User: How does this nanobody sit on its target, a TusA family sulfurtransferase from Halobacteria?

Target: MTDVFNPDVTIDSRGATCPGPMMDLIGKVKTLDPGTVVELQTSERNSTTDVPEWLEKAGHDLLEIEERDGHWNIYLEVN

Starting nanobody: EVQLVESGGGLVQAGGSLRLSCVASGIDVEDNVLAWYRQPPGNERDWVATIYGDYTKYADSVKGRFTVSRDNAKNTLYLQMNSLEPEDTATYYCWDYDNKIWGQGTLVTVSS

Modelled complex:
Amino acid sequence: MTDVFNPDVTIDSRGATCPGPMMDLIGKVKTLDPGTVVELQTSERNSTTDVPEWLEKAGHDLLEIEERDGHWNIYLEVN
Amino acid sequence: EVQLVESGGGLVQAGGSLRLSCVASGIDVEDNVLAWYRQPPGNERDWVATIYGDYTKYADSVKGRFTVSRDNAKNTLYLQMNSLEPEDTATYYCWDYDNKIWGQGTLVTVSS
């Protein structure tokens, strides 16, 4: 799957190392309205574990993790 | 005006423990993405730990030895440092990601 959802917001954190992608995601999501679909682009493998864990605790929905050549796109919906 | 003031640094022997404090004003520590960084003498500032709500994350070099926490009533961020090693010698800084504000730092010296 190349694109499951049409994101409302894209966060480009590619090239950032830990903790950059998580800080970018959390910092943006806390400003967004419920129903917003977010795409996080990250080159950090830890994001594929950390993001789902944080989303569950924070009450947001993980939609999809898409592996691309050289990075991941992680899709989520703000609740 | 946002301010972060670190304290609790000092001289400690290897294997010892120390707790750092970061007192915040102009923000609520509960609401912001906050972090500890450290700058060893003659080196660049390195990430140590991050906290937001129930989320915490640690650099590999400190995992299992350091614990970040907060006290919302005192509007204070803490860093508990155990099993200190000489390599932990640095000036430790509190960082508010939301406002991009640094504290002034507190020096920790770990002697062998």
């Amino acid at each position: 799957m190349t694109d499951v959802f049409n994101p409302d917001v894209t966060i480009d954190s590619r090239g950032a190392t830990c903790p950059g992608p998580m800080m970018d995601l959390i910092g943006k999501v806390k400003t967004l309205d419920p129903g917003t679909v977010v795409e996080l682009q990250t080159s950090e493998r830890n994001s594929t574990t950390d993001v789902p864990e944080w989303l569950e605790k924070a009450g947001h929905d993980l939609l999809e993790i898409e592996e691309r050549d050289g990075h991941w796109n992680i899709y989520l919906e703000v609740n | 005006e946002v301010q972060l003031v670190e304290s609790g640094g000092g001289l400690v022997q290897a294997g010892g423990s120390l707790r750092l404090s970061c007192v915040a004003s102009g923000i609520d520590v509960e609401d912001n993405v906050l972090a500890w960084y450290r700058q060893p003498p003659g080196n660049e500032r390195d990430w140590v730990a991050t906290i937001y709500g129930d989320y915490t994350k640690y650099a590999d070099s400190v995992k299992g030895r350091f614990t970040v926490s907060r006290d919302n009533a005192k509007n204070t961020l803490y860093l508990q440092m155990n099993s200190l090693e000489p390599e932990d010698t640095a000036t430790y800084y509190c960082w508010d990601y939301d406002n991009k504000i640094w504290g002034q730092g507190t020096l920790v010296t770990v002697s062998s």

Expert: Every structure and binding outcome here is computed, with nothing measured. Numbering is sequential along each chain. The binder's Val33, Thr50, Tyr52, Tyr55 and Tyr97 cover a helical patch formed by the target's Met22, Met23, Ile26, Lys30 and Trp54. Framework Trp47 rests against the target's Cys18 and Pro19. The binder's Asp98 and Lys57 form salt bridges with the target's Lys30 and Asp50, respectively.

User: What's Asn32Glu + Tyr97His + Asp98Trp likely to do to binding? Asn32 grazes the target's Lys30, Asp98 pairs with it, and Tyr97 touches Met23 and hydrogen-bonds to Asp24.

Expert: Likely diminish it greatly. No reliable pose emerges, so no single edit can be blamed. The starting design remains the current lead.

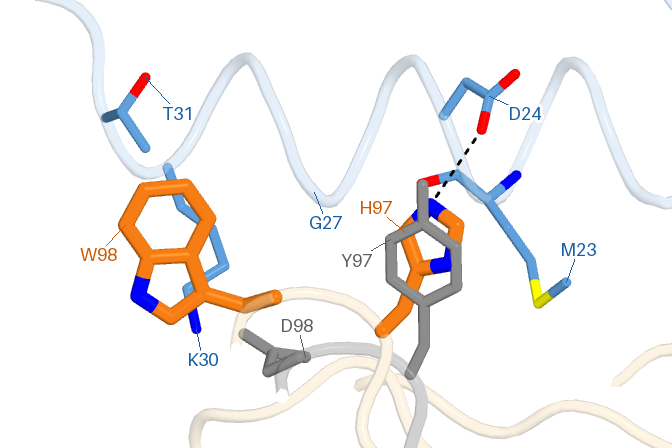
Tyr97His and Asp98Trp near the target's Met23, Asp24 and Lys30, with old side chains gray, new ones orange and target residues blue. Each close-up shows one of several predicted models, with close polar atoms joined by dashes; the text goes by what most predictions agree on, which may be fewer bonds.

User: Tyr52 lies against the target's Ile26 and Lys30. Would Tyr52Phe bind any differently?

Expert: No, essentially no differently, by prediction. Phenylalanine keeps both contacts, suggesting the hydroxyl adds little. Tyr52 stays.

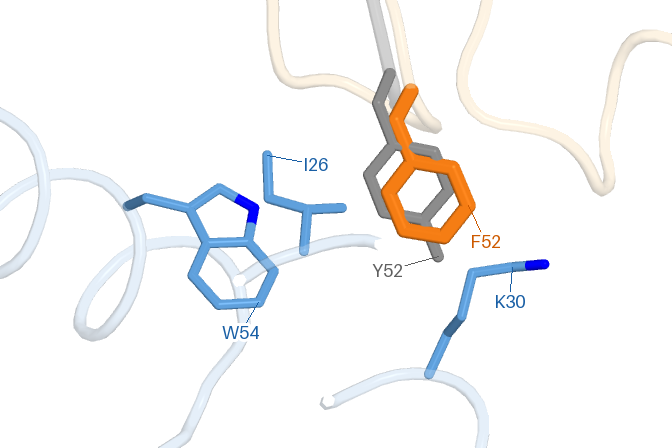
Tyr52Phe beside the target's Ile26, Lys30 and Trp54.

User: Val33 touches the target's Met23 and Ile26. With Val33Leu, would the binder hold on more firmly?

Expert: Yes, more firmly in the model. Leucine meets the same residues, and its extra carbon probably fills this hydrophobic spot better. This becomes the current lead.

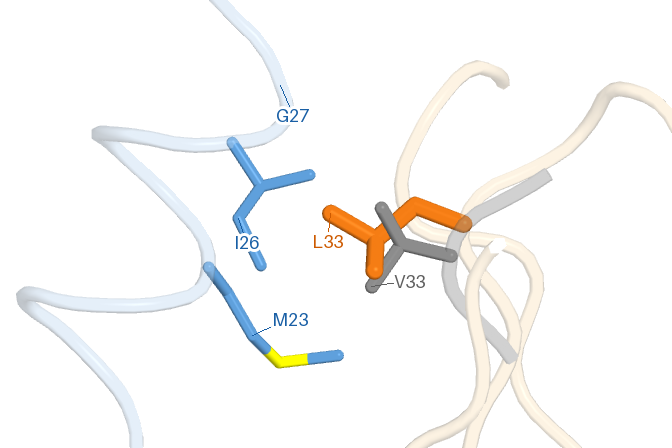
Val33Leu beside the target's Met23, Ile26 and Gly27.

User: Assess whether Leu33Glu, at that same spot, gains or loses affinity.

Expert: Likely loses it. Glutamate still reaches the target's Met23 and Ile26, but burying a charge there is presumably costly. Leu33 stays.

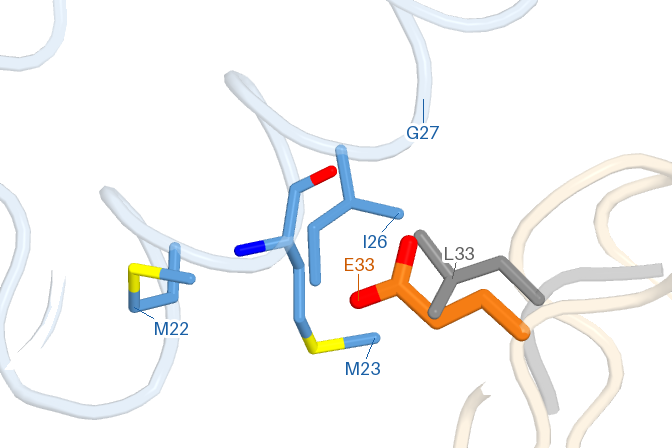
Leu33Glu beside the target's Met23 and Ile26.

User: What's Asp31Tyr + Thr50Ile + Tyr55Ile likely to do? Asp31's backbone hydrogen-bonds to the target's Lys30, Thr50 now only skims Pro19 and Met23, and Tyr55 spans Met22, Ile26 and Trp54.

Expert: Likely diminish binding, so none is kept. The backbone bond survives, and Ile50 settles against the target's Pro19 and Met23. Ile55 touches Trp54 and Ala58 but leaves Met22 and Ile26, a loss that may outweigh any gain.

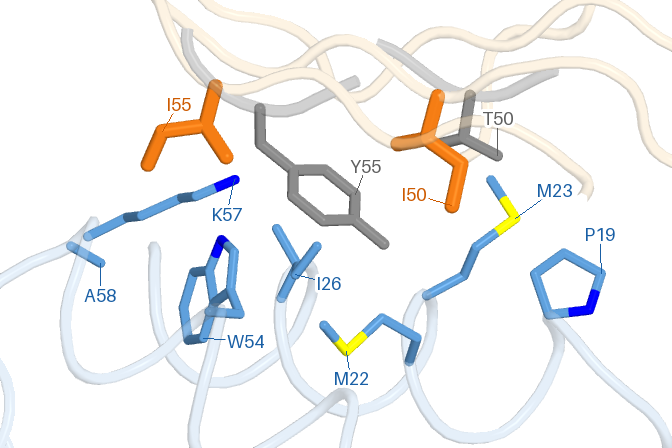
Tyr55Ile and Thr50Ile among the target's Pro19, Met22, Met23, Ile26 and Trp54.

User: Asp98 leans on the target's Lys30 and pairs with its charge. Would Asp98Trp alone bind differently from the current lead?

Expert: Yes, more weakly, the prediction says. Tryptophan contacts the target's Gly27 and Lys30, but that apparently cannot replace the salt bridge. Asp98 stays.

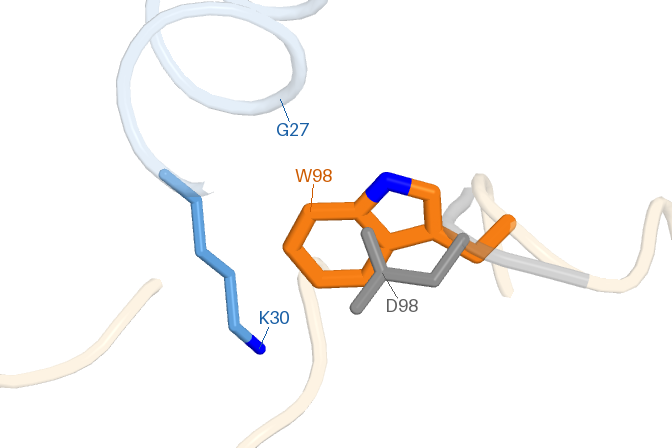
Asp98Trp beside the target's Gly27 and Lys30.

User: Asp31 bonds to the target's Lys30 through its backbone. Would Asp31Glu give a firmer hold?

Expert: No, the modelled hold is about as firm. The bond persists, probably because it doesn't involve the side chain. Asp31 stays.

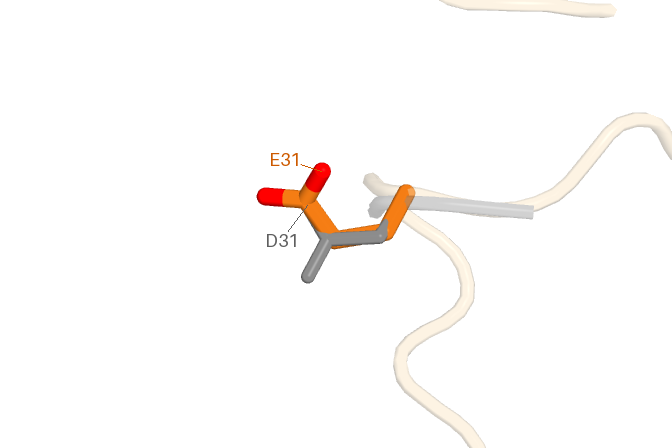
Asp31Glu, with no target residue close enough to draw.

User: Assess Tyr52Met + Tyr55Phe + Tyr97Phe. Tyr52 touches the target's Ile26 and Lys30, and Tyr55 its Met22, Ile26 and Trp54. Tyr97 contacts Met23 and Gly27 and bonds to Asp24.

Expert: Likely to lose affinity, so the current lead stands. Met52 and Phe55 keep those partners, while Phe97 retains only the target's Met23. The binder's Thr50 and Lys57 add packing against Met23 and Asp50, respectively. The loss can't be traced to one edit.

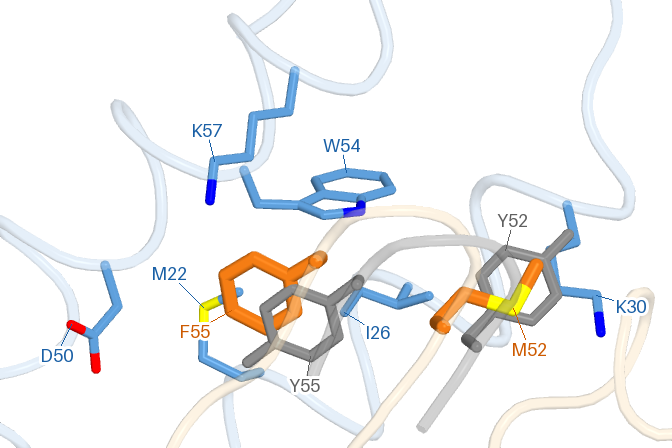
Tyr55Phe and Tyr52Met near the target's Met22, Ile26, Lys30 and Trp54.

User: What's Tyr52Val + Tyr55His + Asp98Ser likely to do? Both tyrosines cover the target's Ile26 and nearby residues, and Asp98 pairs with Lys30.

Expert: Likely diminish binding sharply, and it is dropped. The model finds no dependable pose, perhaps because hydrophobic cover and the salt bridge are disturbed together.

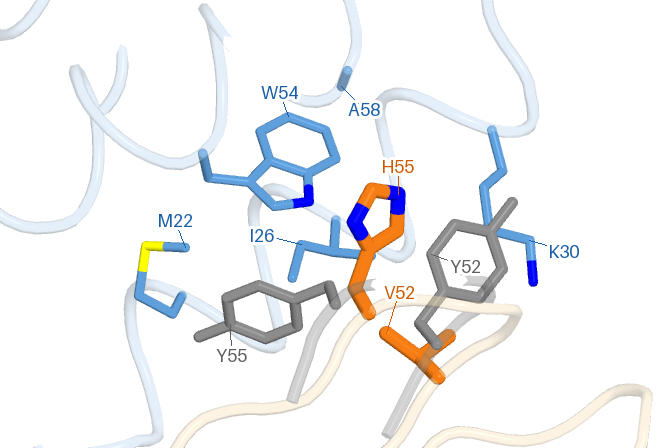
Tyr55His and Tyr52Val near the target's Met22, Ile26, Lys30 and Trp54.

User: Leu33 sits on the target's Met23 and Ile26. Would Leu33Met bind differently?

Expert: Yes, it is expected to bind more weakly. The contacts are unchanged and don't explain this, though leucine's branched shape may fit better than a flexible chain. Leu33 stays.

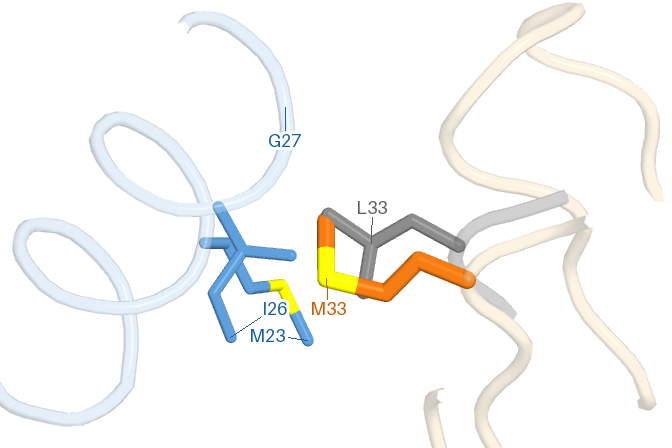
Leu33Met beside the target's Met23, Ile26 and Gly27.

User: Would Asp31Tyr + Asn32Asp + Tyr97Arg hold more firmly? Asp31's backbone bonds to the target's Lys30, Asn32 brushes it, and Tyr97 meets Met23, Asp24 and Gly27.

Expert: No, far less firmly, by prediction. With no trustworthy pose, the cause stays unclear. The current lead is unchanged.

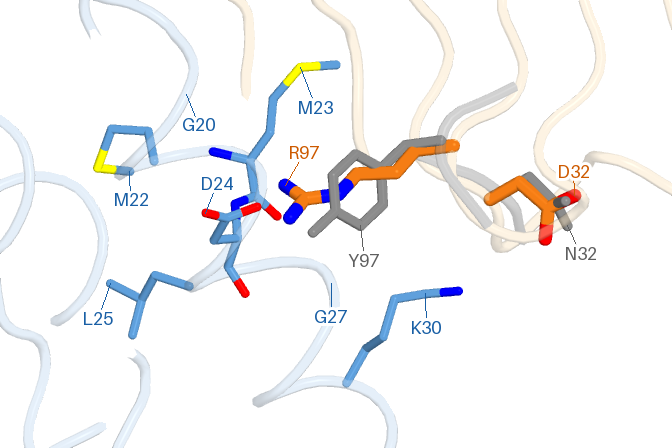
Tyr97Arg and Asn32Asp laid onto the earlier design's pose, near the target's Met23, Asp24 and Lys30.

User: The binder's Lys57 forms a salt bridge with the target's Asp50. Assess Lys57Leu.

Expert: Likely to gain affinity. Leucine gives up the bridge and lies against the target's Met22. Plausibly, an exposed charge pair is worth less here than extending the hydrophobic contact. This becomes the current lead.

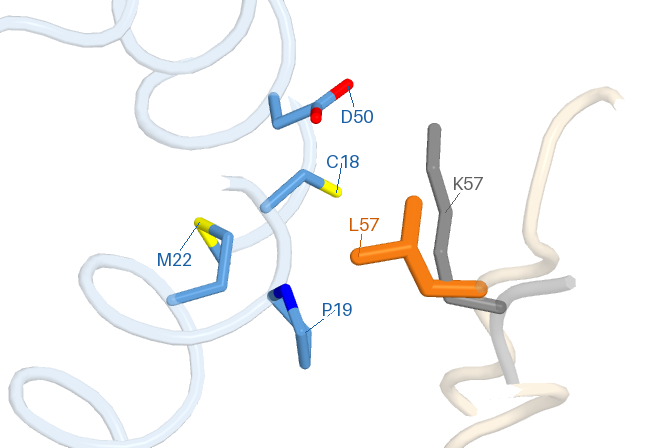
Lys57Leu near the target's Pro19, Met22 and Asp50.

User: What's Tyr55Phe + Trp95Phe + Asp98Asn likely to do? Tyr55 covers the target's Met22, Ile26 and Trp54, Trp95 grazes Met23, and Asp98 pairs with Lys30.

Expert: Likely diminish binding greatly, so none carries forward. Phe55 keeps its partners and adds the target's Glu53, and Leu57 reaches Asp50. Phe95 makes no lasting contact, and Asn98 only brushes Lys30. The missing salt bridge is one suspect.

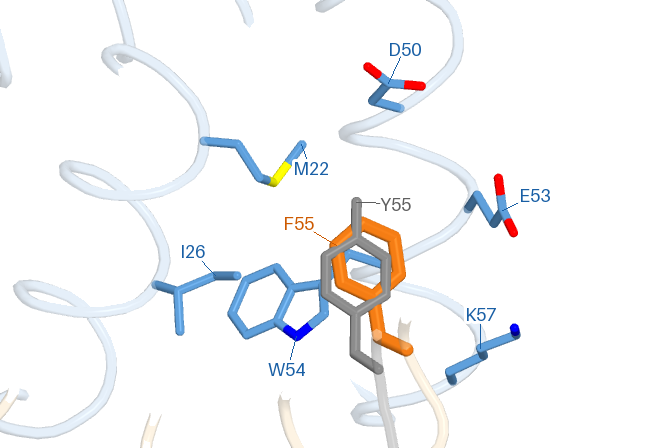
Tyr55Phe among the target's Met22, Ile26, Glu53 and Trp54.

User: Would Tyr55Phe + Leu57Asn + Asp98Asn bind differently? Tyr55 and Asp98 sit as before, and Leu57 touches the target's Met22.

Expert: Yes, much more weakly in the model. Phe55 keeps its contacts, but Asn57 trades the target's Met22 for a hydrogen bond to Asp50, Asn98 forfeits the salt bridge, and Tyr97 leaves Gly27. Several losses may add up. The current lead stands.

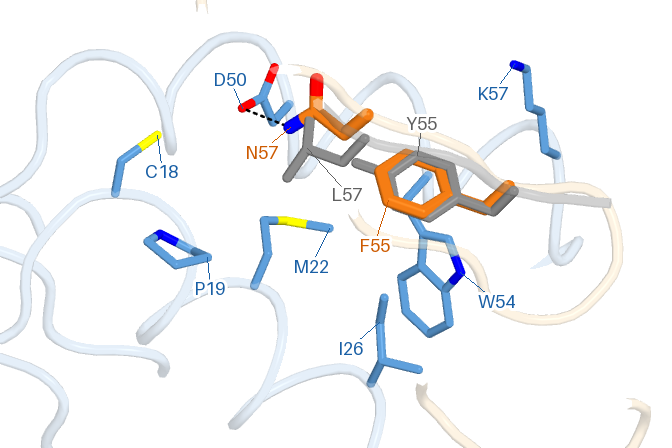
Tyr55Phe and Leu57Asn near the target's Met22, Asp50 and Trp54.

User: Would Tyr55Val alone, replacing the ring on the target's Met22, Ile26 and Trp54, hold more firmly?

Expert: No, the predicted hold is less firm. Valine touches the target's Trp54 and Lys57 but, like isoleucine earlier, seems too short to reach Met22 and Ile26. Tyr55 stays.

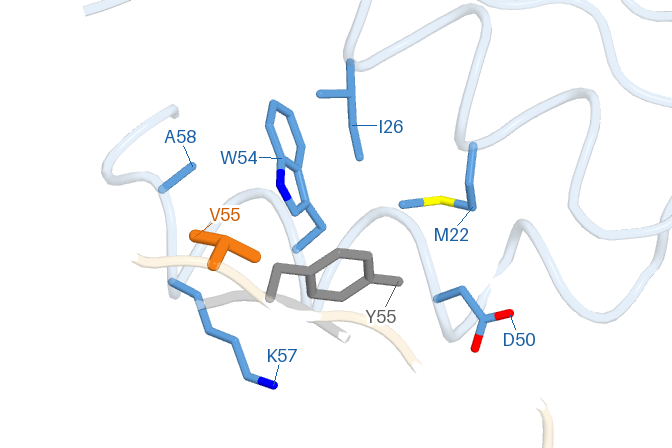
Tyr55Val near the target's Met22, Ile26, Trp54 and Lys57.

User: Assess Thr50Val + Gly53Arg + Tyr97Asn. Thr50 skims the target's Pro19 and Met23, Gly53 has no stable contact, and Tyr97 meets Met23, Gly27 and Asp24.

Expert: Likely to gain affinity, and all three enter the current lead. Val50 presses on the target's Pro19 and Met23, and Trp47 gains a hydrogen bond to Cys18's backbone. Arg53 stays clear of the target, while Asn97 keeps only Met23, so the Asp24 bond looks dispensable. Snugger hydrophobic packing may help, but no edit can be credited alone.

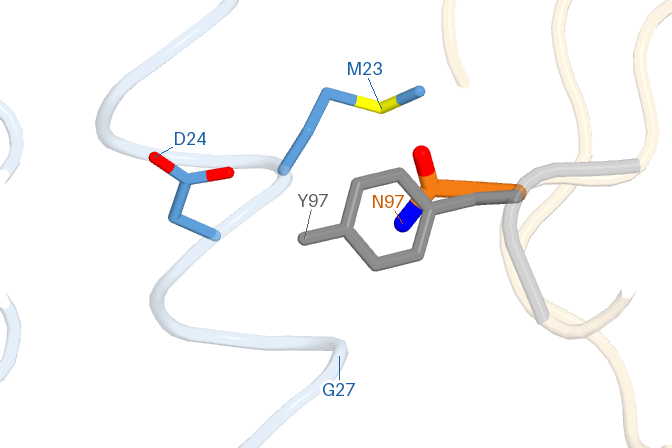
Tyr97Asn near the target's Met23, Asp24 and Gly27.

User: Leu33 still sits on the target's Met23 and Ile26. What's Leu33Glu likely to do in this background?

Expert: Likely diminish binding sharply. Glutamate keeps both partners, but Trp47's hydrogen bond disappears, as does the packing of Val50 on the target's Pro19 and Asp98 on Lys30. A buried charge seems to unsettle the wider interface. Leu33 stays.

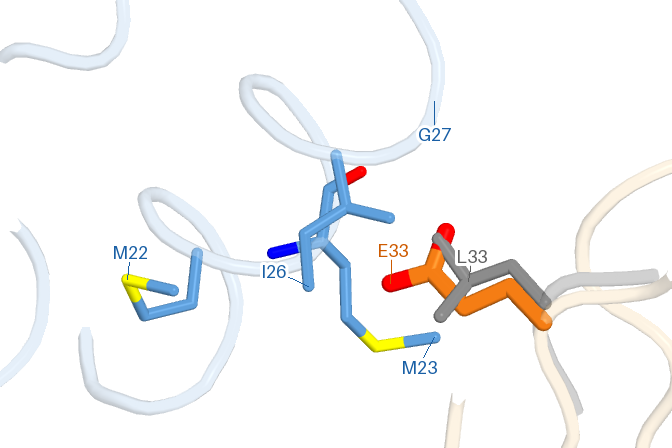
Leu33Glu near the target's Met22, Met23 and Ile26.

User: Would Asp31Asn + Ala35Val + Tyr52Leu bind differently? Asp31's backbone bonds to the target's Lys30, Ala35 grazes Met23, and Tyr52 lies on Ile26 and Lys30.

Expert: Yes, far more weakly, by prediction, so none is kept. Asn31 and Leu52 preserve those contacts and Val35 meets the target's Met23, though Asp98 stops packing against Lys30. That hardly explains so large a drop; crowding by Val35 or losing the ring at 52 might contribute.

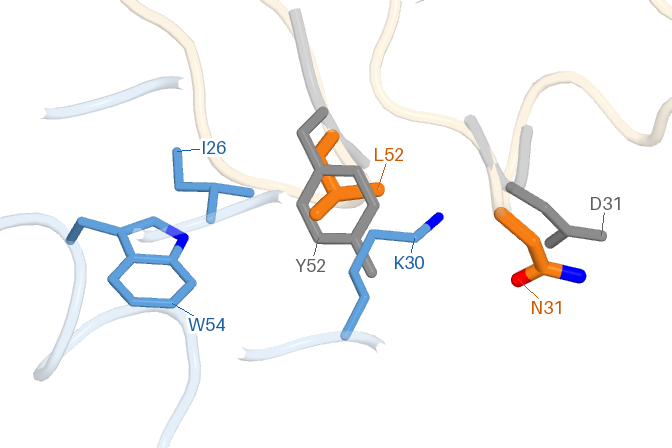
Tyr52Leu and Asp31Asn near the target's Ile26, Lys30 and Trp54.

User: Which design comes out best over these steps?

Expert: The one carrying Val33Leu + Thr50Val + Gly53Arg + Lys57Leu + Tyr97Asn. It is predicted to bind far better than the start, with a confidently modelled interface.

Final nanobody: EVQLVESGGGLVQAGGSLRLSCVASGIDVEDNLLAWYRQPPGNERDWVAVIYRDYTLYADSVKGRFTVSRDNAKNTLYLQMNSLEPEDTATYYCWDNDNKIWGQGTLVTVSS

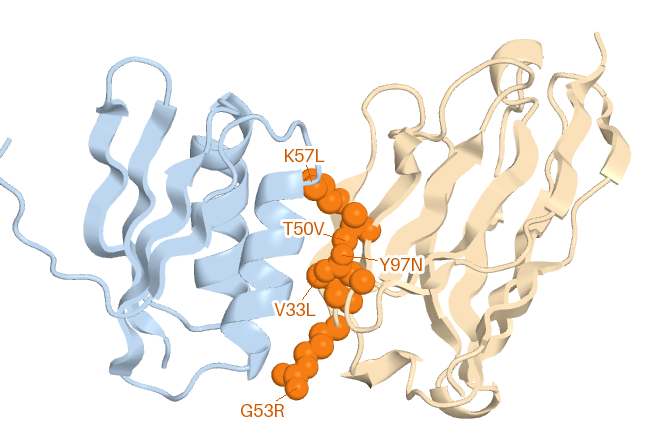
The whole final complex, target pale blue and binder pale orange, with side chains that differ from the start as orange spheres.

User: What does this target want from a binder?

Expert: The predictions favor hydrophobic cover over the target's Pro19, Met22, Met23, Ile26 and Trp54, with a salt bridge to Lys30. On the binder, that means leucine at 33 and 57, a long-reaching ring such as tyrosine at 55, and aspartate at 98. Tyrosine and phenylalanine serve about equally at 52. Trp47 rests on the target's Cys18 and Pro19, while Val50, Arg53 and Asn97 are supported only as a set. Position 31 contributes through its backbone and accepts either acidic residue.

The predictions disfavor glutamate or methionine at 33, short branched side chains at 55, and giving up the charge at 98. Salt bridges need judging individually: the one to the target's Lys30 appears worth keeping, while the one to its Asp50 is better traded for contact with Met22.